User: The target is Regulator of ribonuclease activity A.

Target sequence: MEYNTSELCDMYLDVVDVVEPMFSNYGGCSSFGGSISTIKCFEDNGLITDVLQEDGQGKVLLVDGGGSLRRALIDGTIAELAVSNNWEGIIVYGSVRDVDALEELDIGIQALASIPVGADGNSVGEVDIPVNFGGVTFLPGDHIYADNTGIILSPEPLDIE

Starting binder: RRSRRRRRRTPAEQREAEELIREYFPEYEELREELQGEGLTDEERRELREQMMELKRKIEDLL

Computed backbone of the complex, before any changes:
């Protein structure tokens, strides 16, 4: 499904929250959306791997990585896992690596920056909790829509038809 | 207008905030499910959305 966040904002201005414009697209799908699952972690991607093993159809994984640019939370192997389990996308308040591989994958990926250093894998953090970044509070089950213009959040699925 | 979340909570205040979030989040989810139901008027939808936004603000203030 291809979304246009500018059009959605025009139609749903009083419904959506707009994420501050700090993210770049790294994935092969520049337009994506779905119901969010949330993770909070810091320089550790073990929980990300654990959650992405679940069926991700219609879902976007939203990761509050604390904004750390020092260690990448998503790499090519993790992104391939997400594709294999039908995730619509991943949004990371943090960094990614293997960006040449990421752009080849059939998945949306947005993050703050890229860095070649990997994260720890000890599964430290929390899942399915509210997170706050980019001037927006994200609650599990909210709906996110993203494209190259930006990221918006809605408490419910928007009527795109 | 509102001060940022720079004020440090005591452990008791932090536990109370976490308890309130656990109370508010199920209510938020229930309202989302109600919004997805059939038969709502536009005004009823607006009222439910306003209630959800208020709950979200309460949760946000506790984070």
């Amino acid at each position: 499904m291809e979304y246009n966040t500018s059009e959605l904002c025009d139609m749903y201005l009083d419904v959506v929250d707009v994420v501050e414009p700090m993210f770049s697209n790294y994935g092969g799908c520049s337009s994506f959306g779905g119901s969010i699952s949330t993770i909070k972690c810091f320089e550790d991607n073990g929980l990300i791997t654990d959650v992405l093993q679940e069926d991700g159809q219609g879902k976007v994984l939203l990761v509050d990585g604390g904004g750390s640019l020092r260690r990448a939370l998503i790499d090519g192997t993790i992104a391939e896992l997400a594709v294999s389990n039908n995730w619509e996308g991943i949004i990371v308040y943090g960094s990614v690596r293997d960006v040449d591989a990421l752009e080849e994958l059939d998945i949306g990926i947005q993050a703050l920056a890229s860095i070649p250093v990997g994260a720890d894998g000890n599964s430290v953090g929390e899942v399915d909790i509210p997170v706050n970044f980019g001037g927006v509070t994200f609650l599990p089950g909210d709906h996110i829509y993203a494209d190259n213009t930006g990221i918006i959040l809605s408490p419910e699925p928007l009527d795109i038809e | 207008r509102r001060s940022r979340r720079r004020r440090r909570r005591t452990p008791a205040e932090q536990r109370e905030a976490e308890e309130l979030i656990r109370e508010y989040f199920p209510e938020y989810e229930e309202l989302r499910e109600e919004l997805q139901g059939e038969g709502l008027t536009d005004e009823e939808r607006r009222e439910l959305r306003e209630q959800m936004m208020e709950l979200k603000r309460k949760i946000e203030d506790l984070l």

All structures and binding effects here are computed, and only experiments could confirm them.

In the binder, Arg32 in helix 1 forms a salt bridge with target Asp142 and hydrogen bonds to the backbone of Pro140, Gly141 and Pro155. Arg49 in helix 2 touches target Val15 and pairs with Glu156. What do phenylalanine in place of Arg32 and lysine in place of Arg49 do to affinity?

Model: They sharply reduce predicted affinity, and no reliable complex emerges. Phenylalanine cannot supply Arg32's polar bonds, a plausible cause, though lysine may contribute. The starting design remains the parent, the running best on which each variant is built and judged.

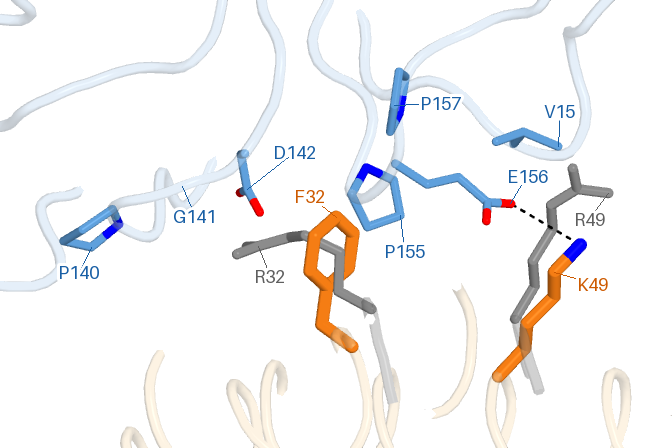
Phenylalanine for Arg32 and lysine for Arg49 near target Asp142 and Glu156, with old side chains gray, new ones orange and target residues blue. In every panel, a dashed line is a polar contact in that particular model; the discussion ignores those that don't recur across predictions.

User: Binder Leu35 in helix 1 touches target Glu156. Lys56 in helix 2 pairs with target Asp17 and Asp142, hydrogen bonds to Thr137's backbone and touches Leu139. Do methionine in place of Leu35 and isoleucine in place of Lys56 reduce affinity?

Model: Yes, predicted affinity falls steeply, and the binder's placement becomes uncertain. Removing a positive charge between two aspartates is the likelier cause, but the substitutions are not separated.

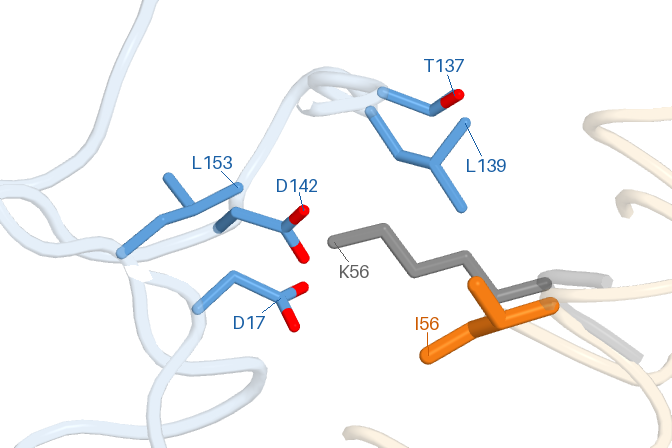
Isoleucine for Lys56, laid onto the parent's pose, near target Asp17 and Asp142.

User: Binder Glu60 in helix 2 touches and hydrogen bonds to target Thr137. Is aspartate in place of Glu60 tolerated?

Model: No, predicted affinity is lost. Aspartate keeps those contacts and adds a hydrogen bond to target Asn132, so the contacts don't explain the decline.

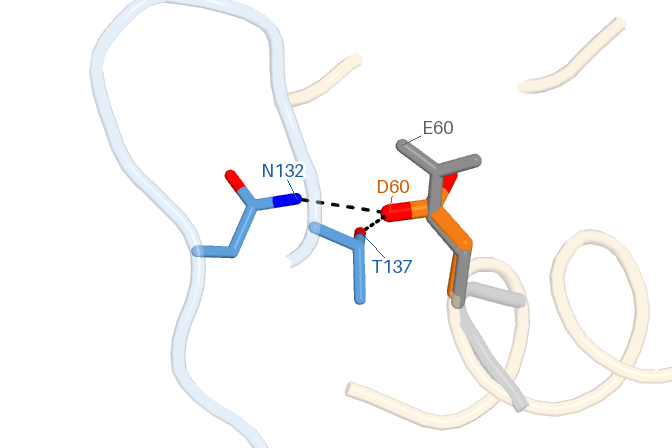
Aspartate for Glu60 near target Asn132 and Thr137.

User: Leu63, at the binder's tail, rests against target Pro130. Would glutamine in place of Leu63 be a step backward?

Model: Yes, modelled binding worsens. Glutamine only grazes target Pro130, Asn132 and Thr137, and binder Arg49 leaves target Val15. A polar amide probably covers the proline ring less well.

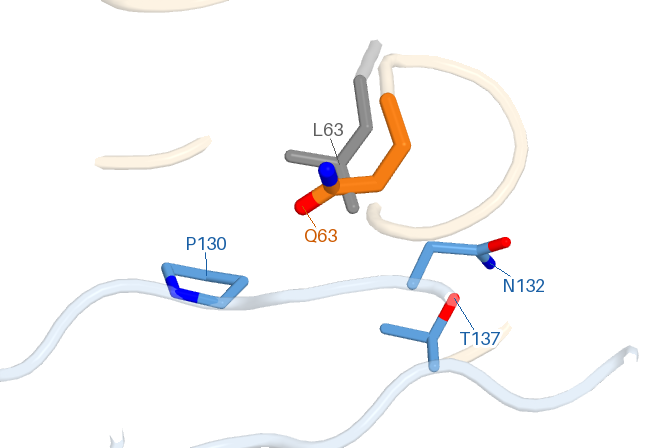
Glutamine for Leu63 near target Pro130, Asn132 and Thr137.

User: Binder Tyr28 in helix 1 lies against target Leu139 and Asp142, hydrogen bonding to the latter, while Arg49 pairs with target Glu156. What would you expect from asparagine in place of Tyr28 and threonine in place of Arg49?

Model: Probably much weaker binding, as no dependable arrangement is predicted. An aromatic ring and a positive charge disappear together, and either could matter.

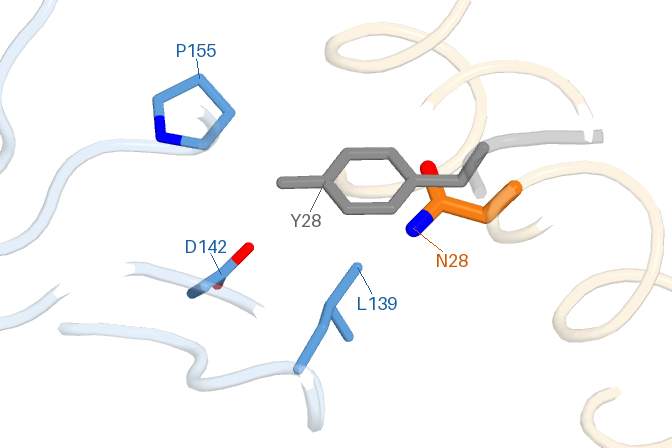
Asparagine for Tyr28 near target Leu139 and Asp142.

User: What does isoleucine in place of Tyr28 alone do, given that tyrosine's contacts with target Leu139 and Asp142?

Model: It reduces predicted affinity. Isoleucine reaches Leu139 but not Asp142, suggesting that tyrosine's length and hydroxyl are useful. Binder Ile21 and Phe25 also shift onto target Pro130, and binder Glu18 comes near the like-charged target Glu126.

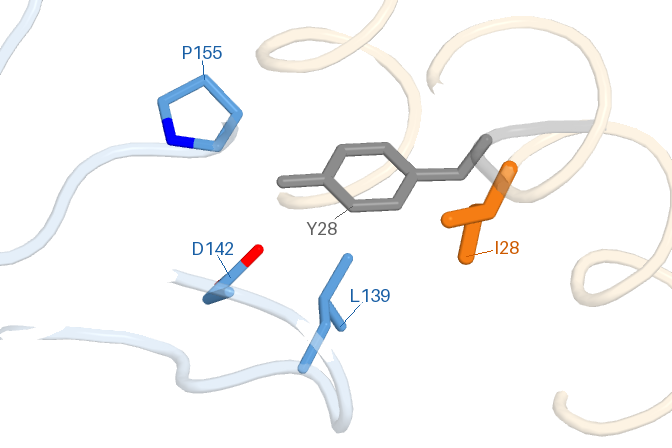
Isoleucine for Tyr28 near target Leu139 and Asp142.

User: Does valine in place of Leu63, the binder's tail contact with target Pro130, reduce affinity?

Model: No, predicted affinity stays about the same, and the parent is kept. Valine still meets Pro130, joined by binder Ile21, although binder Glu60 loses its hydrogen bond to target Thr137. A smaller hydrophobic side chain apparently suffices.

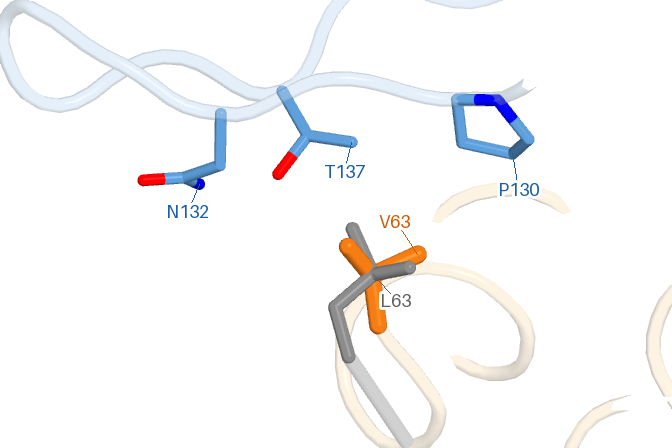
Valine for Leu63 near target Pro130.

User: Binder Lys56 bridges target Asp17 and Asp142. Is tyrosine in place of Lys56 tolerated?

Model: No, predicted affinity drops heavily, with no trustworthy binding position. This single substitution shows that the site matters. A bulky neutral ring probably cannot replace a slender, positive side chain between two acids.

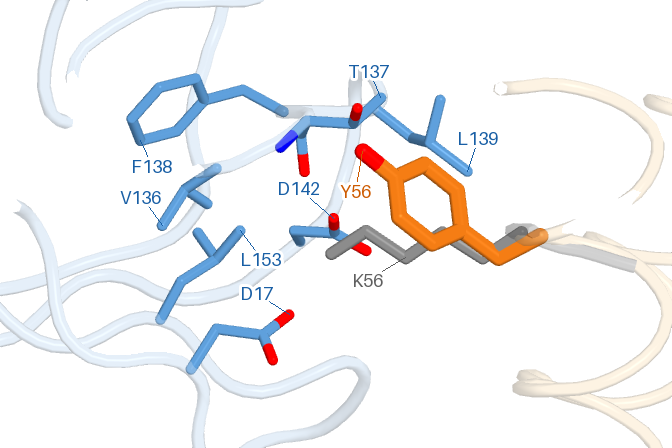
Tyrosine for Lys56, laid onto the parent's pose, near target Asp17, Thr137 and Asp142.

User: Binder Tyr28 hydrogen bonds to target Asp142, and Gln36 in helix 1 touches target Pro157. Would phenylalanine in place of Tyr28 and glutamate in place of Gln36 be a step backward?

Model: Yes, a large one in the predictions, which leave the complex unresolved. Phenylalanine lacks the hydroxyl, and glutamate adds negative charge near an acidic surface. Either could be responsible.

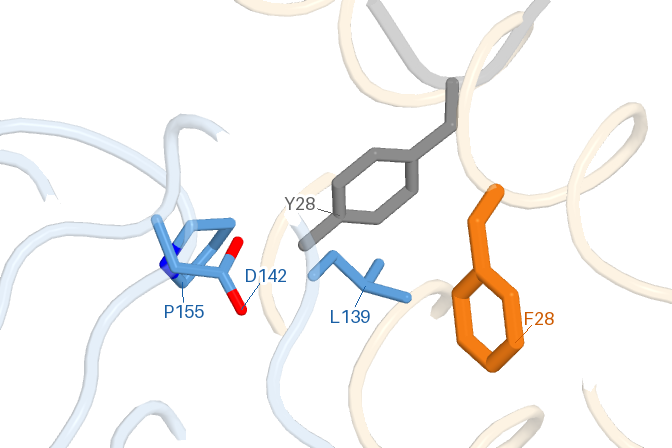
Phenylalanine for Tyr28 near target Leu139 and Asp142.

User: Binder Arg32 and Lys56 both pair with target Asp142. What would you expect from valine in place of Arg32 and glutamate in place of Lys56?

Model: Probably far weaker binding, with no convincing docking predicted. Both positive partners of Asp142 vanish, and glutamate likely repels the target's aspartates, though the individual costs are unknown.

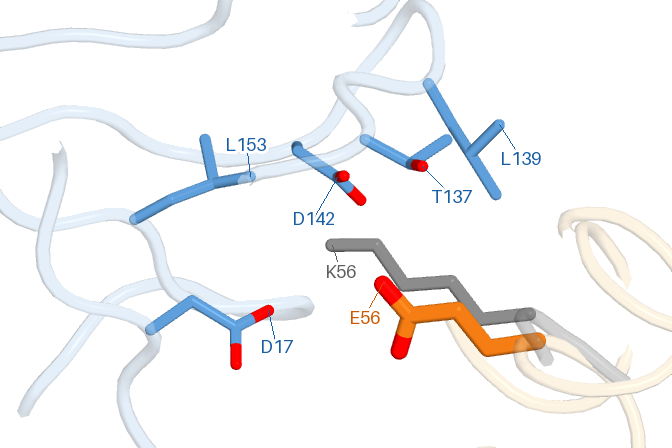
Glutamate for Lys56, laid onto the parent's pose, near target Asp17 and Asp142.

User: What does leucine in place of Glu60, the binder's hydrogen-bonding partner for target Thr137, do to affinity?

Model: It greatly reduces predicted affinity. Leucine touches Thr137 but cannot hydrogen bond through its side chain, and binder Tyr28, Arg32 and Arg49 each lose a contact. The valine variant at 63 lost this bond harmlessly, so the wider loosening may matter too.

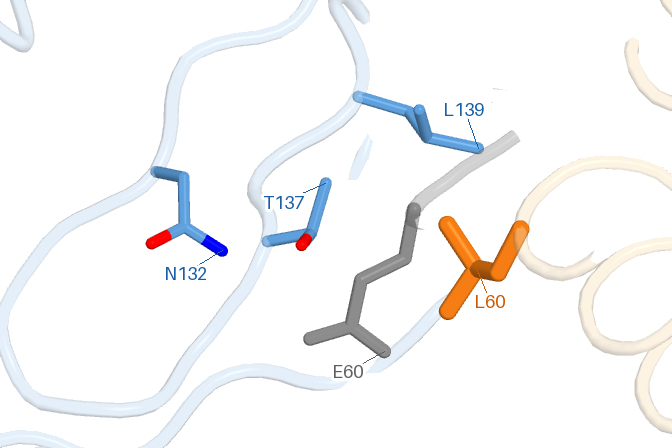
Leucine for Glu60 near target Asn132, Thr137 and Leu139.

User: Binder Leu31 in helix 1 makes no lasting contact with the target. Does valine in place of Leu31 reduce affinity?

Model: No, it raises predicted affinity, and this variant becomes the parent. Valine makes no lasting contact either. Binder Ile21 gains target Pro130, while Tyr28, Arg32 and Gln36 each lose a contact. The helices may settle differently, but the contacts offer no clear explanation.

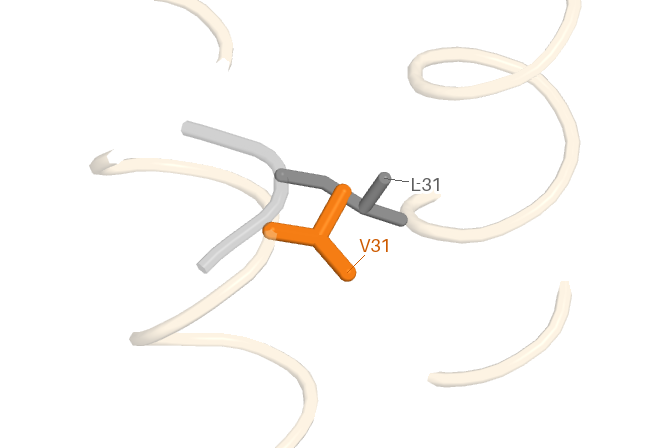
Valine for Leu31, with no target residue close enough to draw.

User: Binder Leu35 touches target Glu156, and Leu63 touches target Pro130. Are alanine in place of Leu35 and alanine in place of Leu63 tolerated together?

Model: No, much predicted affinity is lost. Ala35 only brushes Glu156, Ala63 loses steady contact, and binder Glu60 no longer bonds to target Thr137. Methyl groups are probably too short, though neither substitution is isolated.

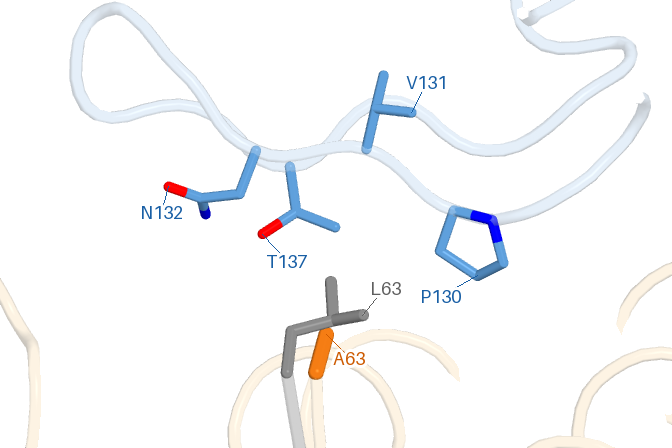
Alanine for Leu63 near target Pro130 and Thr137.

User: Binder Tyr28 and Arg32 both bond to target Asp142, and Arg32 also to the backbone of Pro140 and Gly141. Would phenylalanine in place of Tyr28 and lysine in place of Arg32 be a step backward?

Model: Yes, modelled binding worsens greatly, and no credible complex forms. Ring and charge survive, so the hydroxyl, arginine's multiple hydrogen-bond donors, or both probably matter.

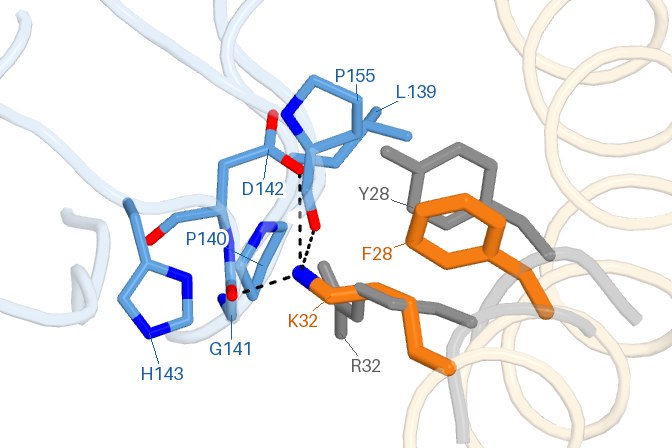
Phenylalanine for Tyr28 and lysine for Arg32 near target Pro140, Gly141 and Asp142.

User: Binder Glu27 in helix 1 has no steady target contact, and Met52 in helix 2 touches target Pro155. What would you expect from glutamine in place of Glu27 and arginine in place of Met52?

Model: Probably stronger binding, and this variant becomes the parent. Arg52 keeps Pro155 and adds a salt bridge with target Glu156, while Gln27 stays off the interface. Binder Phe25 gains target Pro130 and Leu63 gains Val131, though Leu35 leaves Glu156. Both substitutions make the binder more positive, which may suit this acidic surface, so neither gets sole credit.

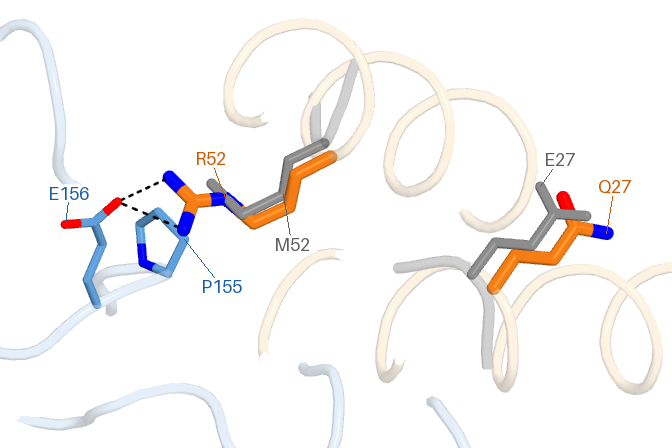
Arginine for Met52 and glutamine for Glu27, with target Pro155 and Glu156.

User: Binder Tyr28 contacts target Leu139 and Asp142, and Leu63 now touches target Pro130, Val131 and Asn132. What do asparagine in place of Tyr28 and glutamine in place of Leu63 do?

Model: They sharply reduce predicted affinity. Asn28 keeps only Leu139, while Gln63 touches Asn132 and bonds to target Thr137 but abandons Pro130 and Val131. Binder Arg32 also loses its salt bridge. Both substitutions plausibly contribute, since each position has already proved sensitive alone.

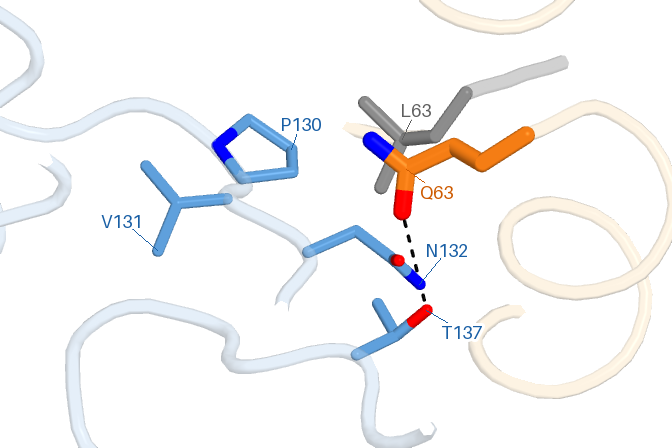
Glutamine for Leu63 near target Pro130, Val131, Asn132 and Thr137.

User: Binder Arg32 bonds to target Asp142 and Pro140's backbone, and Glu60 to target Thr137. Do threonine in place of Arg32 and histidine in place of Glu60 reduce affinity?

Model: Yes, predicted affinity falls a long way. Thr32 makes no steady contact, whereas His60 keeps the Thr137 hydrogen bond. That points toward losing arginine as the cause, without clearing histidine.

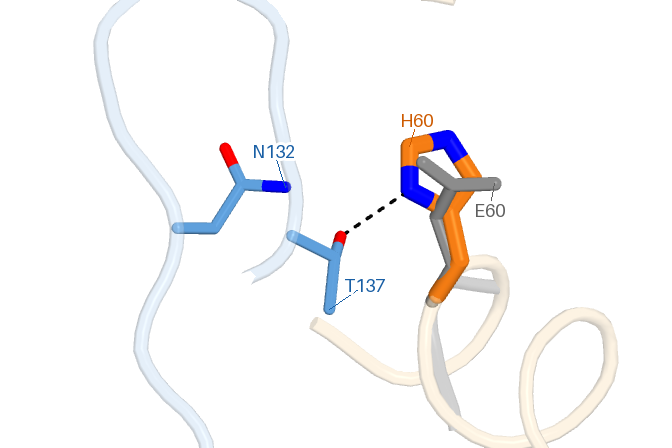
Histidine for Glu60 near target Asn132 and Thr137.

User: Is methionine in place of Arg32 tolerated alone, given arginine's bonds to target Asp142 and Pro140?

Model: No, the predicted loss is large. Methionine only skims target Gly141, and binder Tyr28 also loses Asp142. Length alone seems insufficient without the charged, hydrogen-bonding tip.

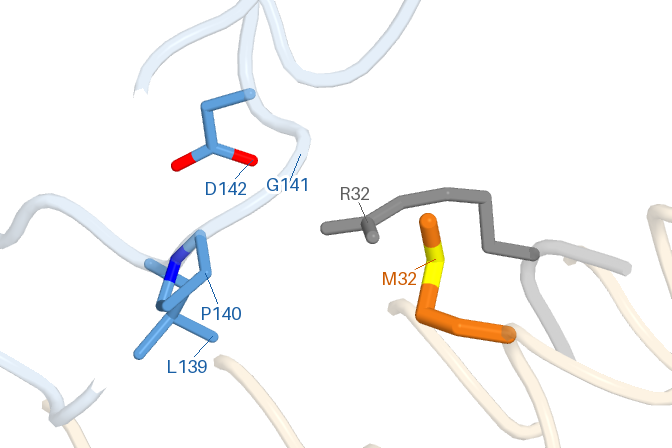
Methionine for Arg32 near target Pro140, Gly141 and Asp142.

User: Binder Arg52 lies along target Pro155 and Glu156, forming a salt bridge with the latter. Would lysine in place of Arg52 be a step backward?

Model: Yes, modelled binding worsens greatly. Lysine keeps the salt bridge and bonds to Pro155's backbone, but lies less closely against Glu156, and binder Tyr28 and Leu63 each lose a contact. Arginine's broad, flat tip may fit better, though the contacts hardly explain so large a drop.

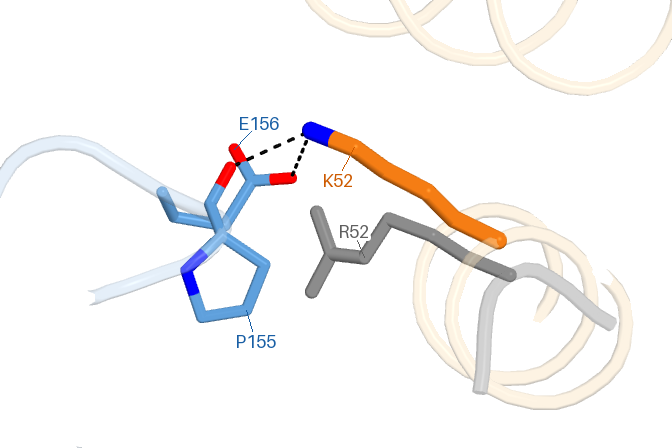
Lysine for Arg52 near target Pro155 and Glu156.

User: Which design is best overall, and what does this target want?

Model: The best carries glutamine in place of Glu27, valine in place of Leu31 and arginine in place of Met52. It is predicted to bind far better than the start, with a confidently modelled interface.

Final binder: RRSRRRRRRTPAEQREAEELIREYFPQYEEVREELQGEGLTDEERRELREQRMELKRKIEDLL

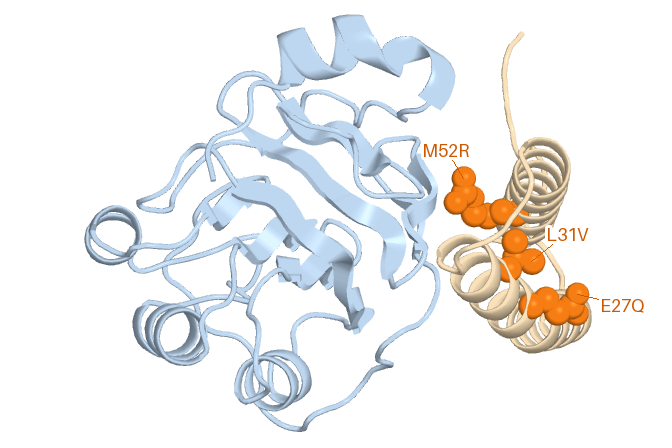
The final complex, with the target pale blue, the binder pale orange and side chains that differ from the start as orange spheres.

The predictions favor positive side chains facing the target's acids: binder Arg32 at Asp142 and the Pro140 backbone, Lys56 at Asp17, and Arg52 at Glu156. Binder Arg49 also pairs with Glu156, but is never varied alone. At binder position 28 they favor tyrosine, which covers target Leu139 and bonds to Asp142, and at 60, glutamate beside target Thr137.

Around target Pro130 they favor hydrophobic cover from binder Ile21, Phe25, Ile59 and Leu63. Only the last is varied, and there valine does about as well in the starting design. Val31 shows that positions off the interface can also help.

The predictions disfavor removing the charge at 32 or 56, putting glutamine at 63, and putting aspartate or leucine at 60. They also caution against treating similar residues as interchangeable, since lysine at 52 keeps the charge and still fares far worse.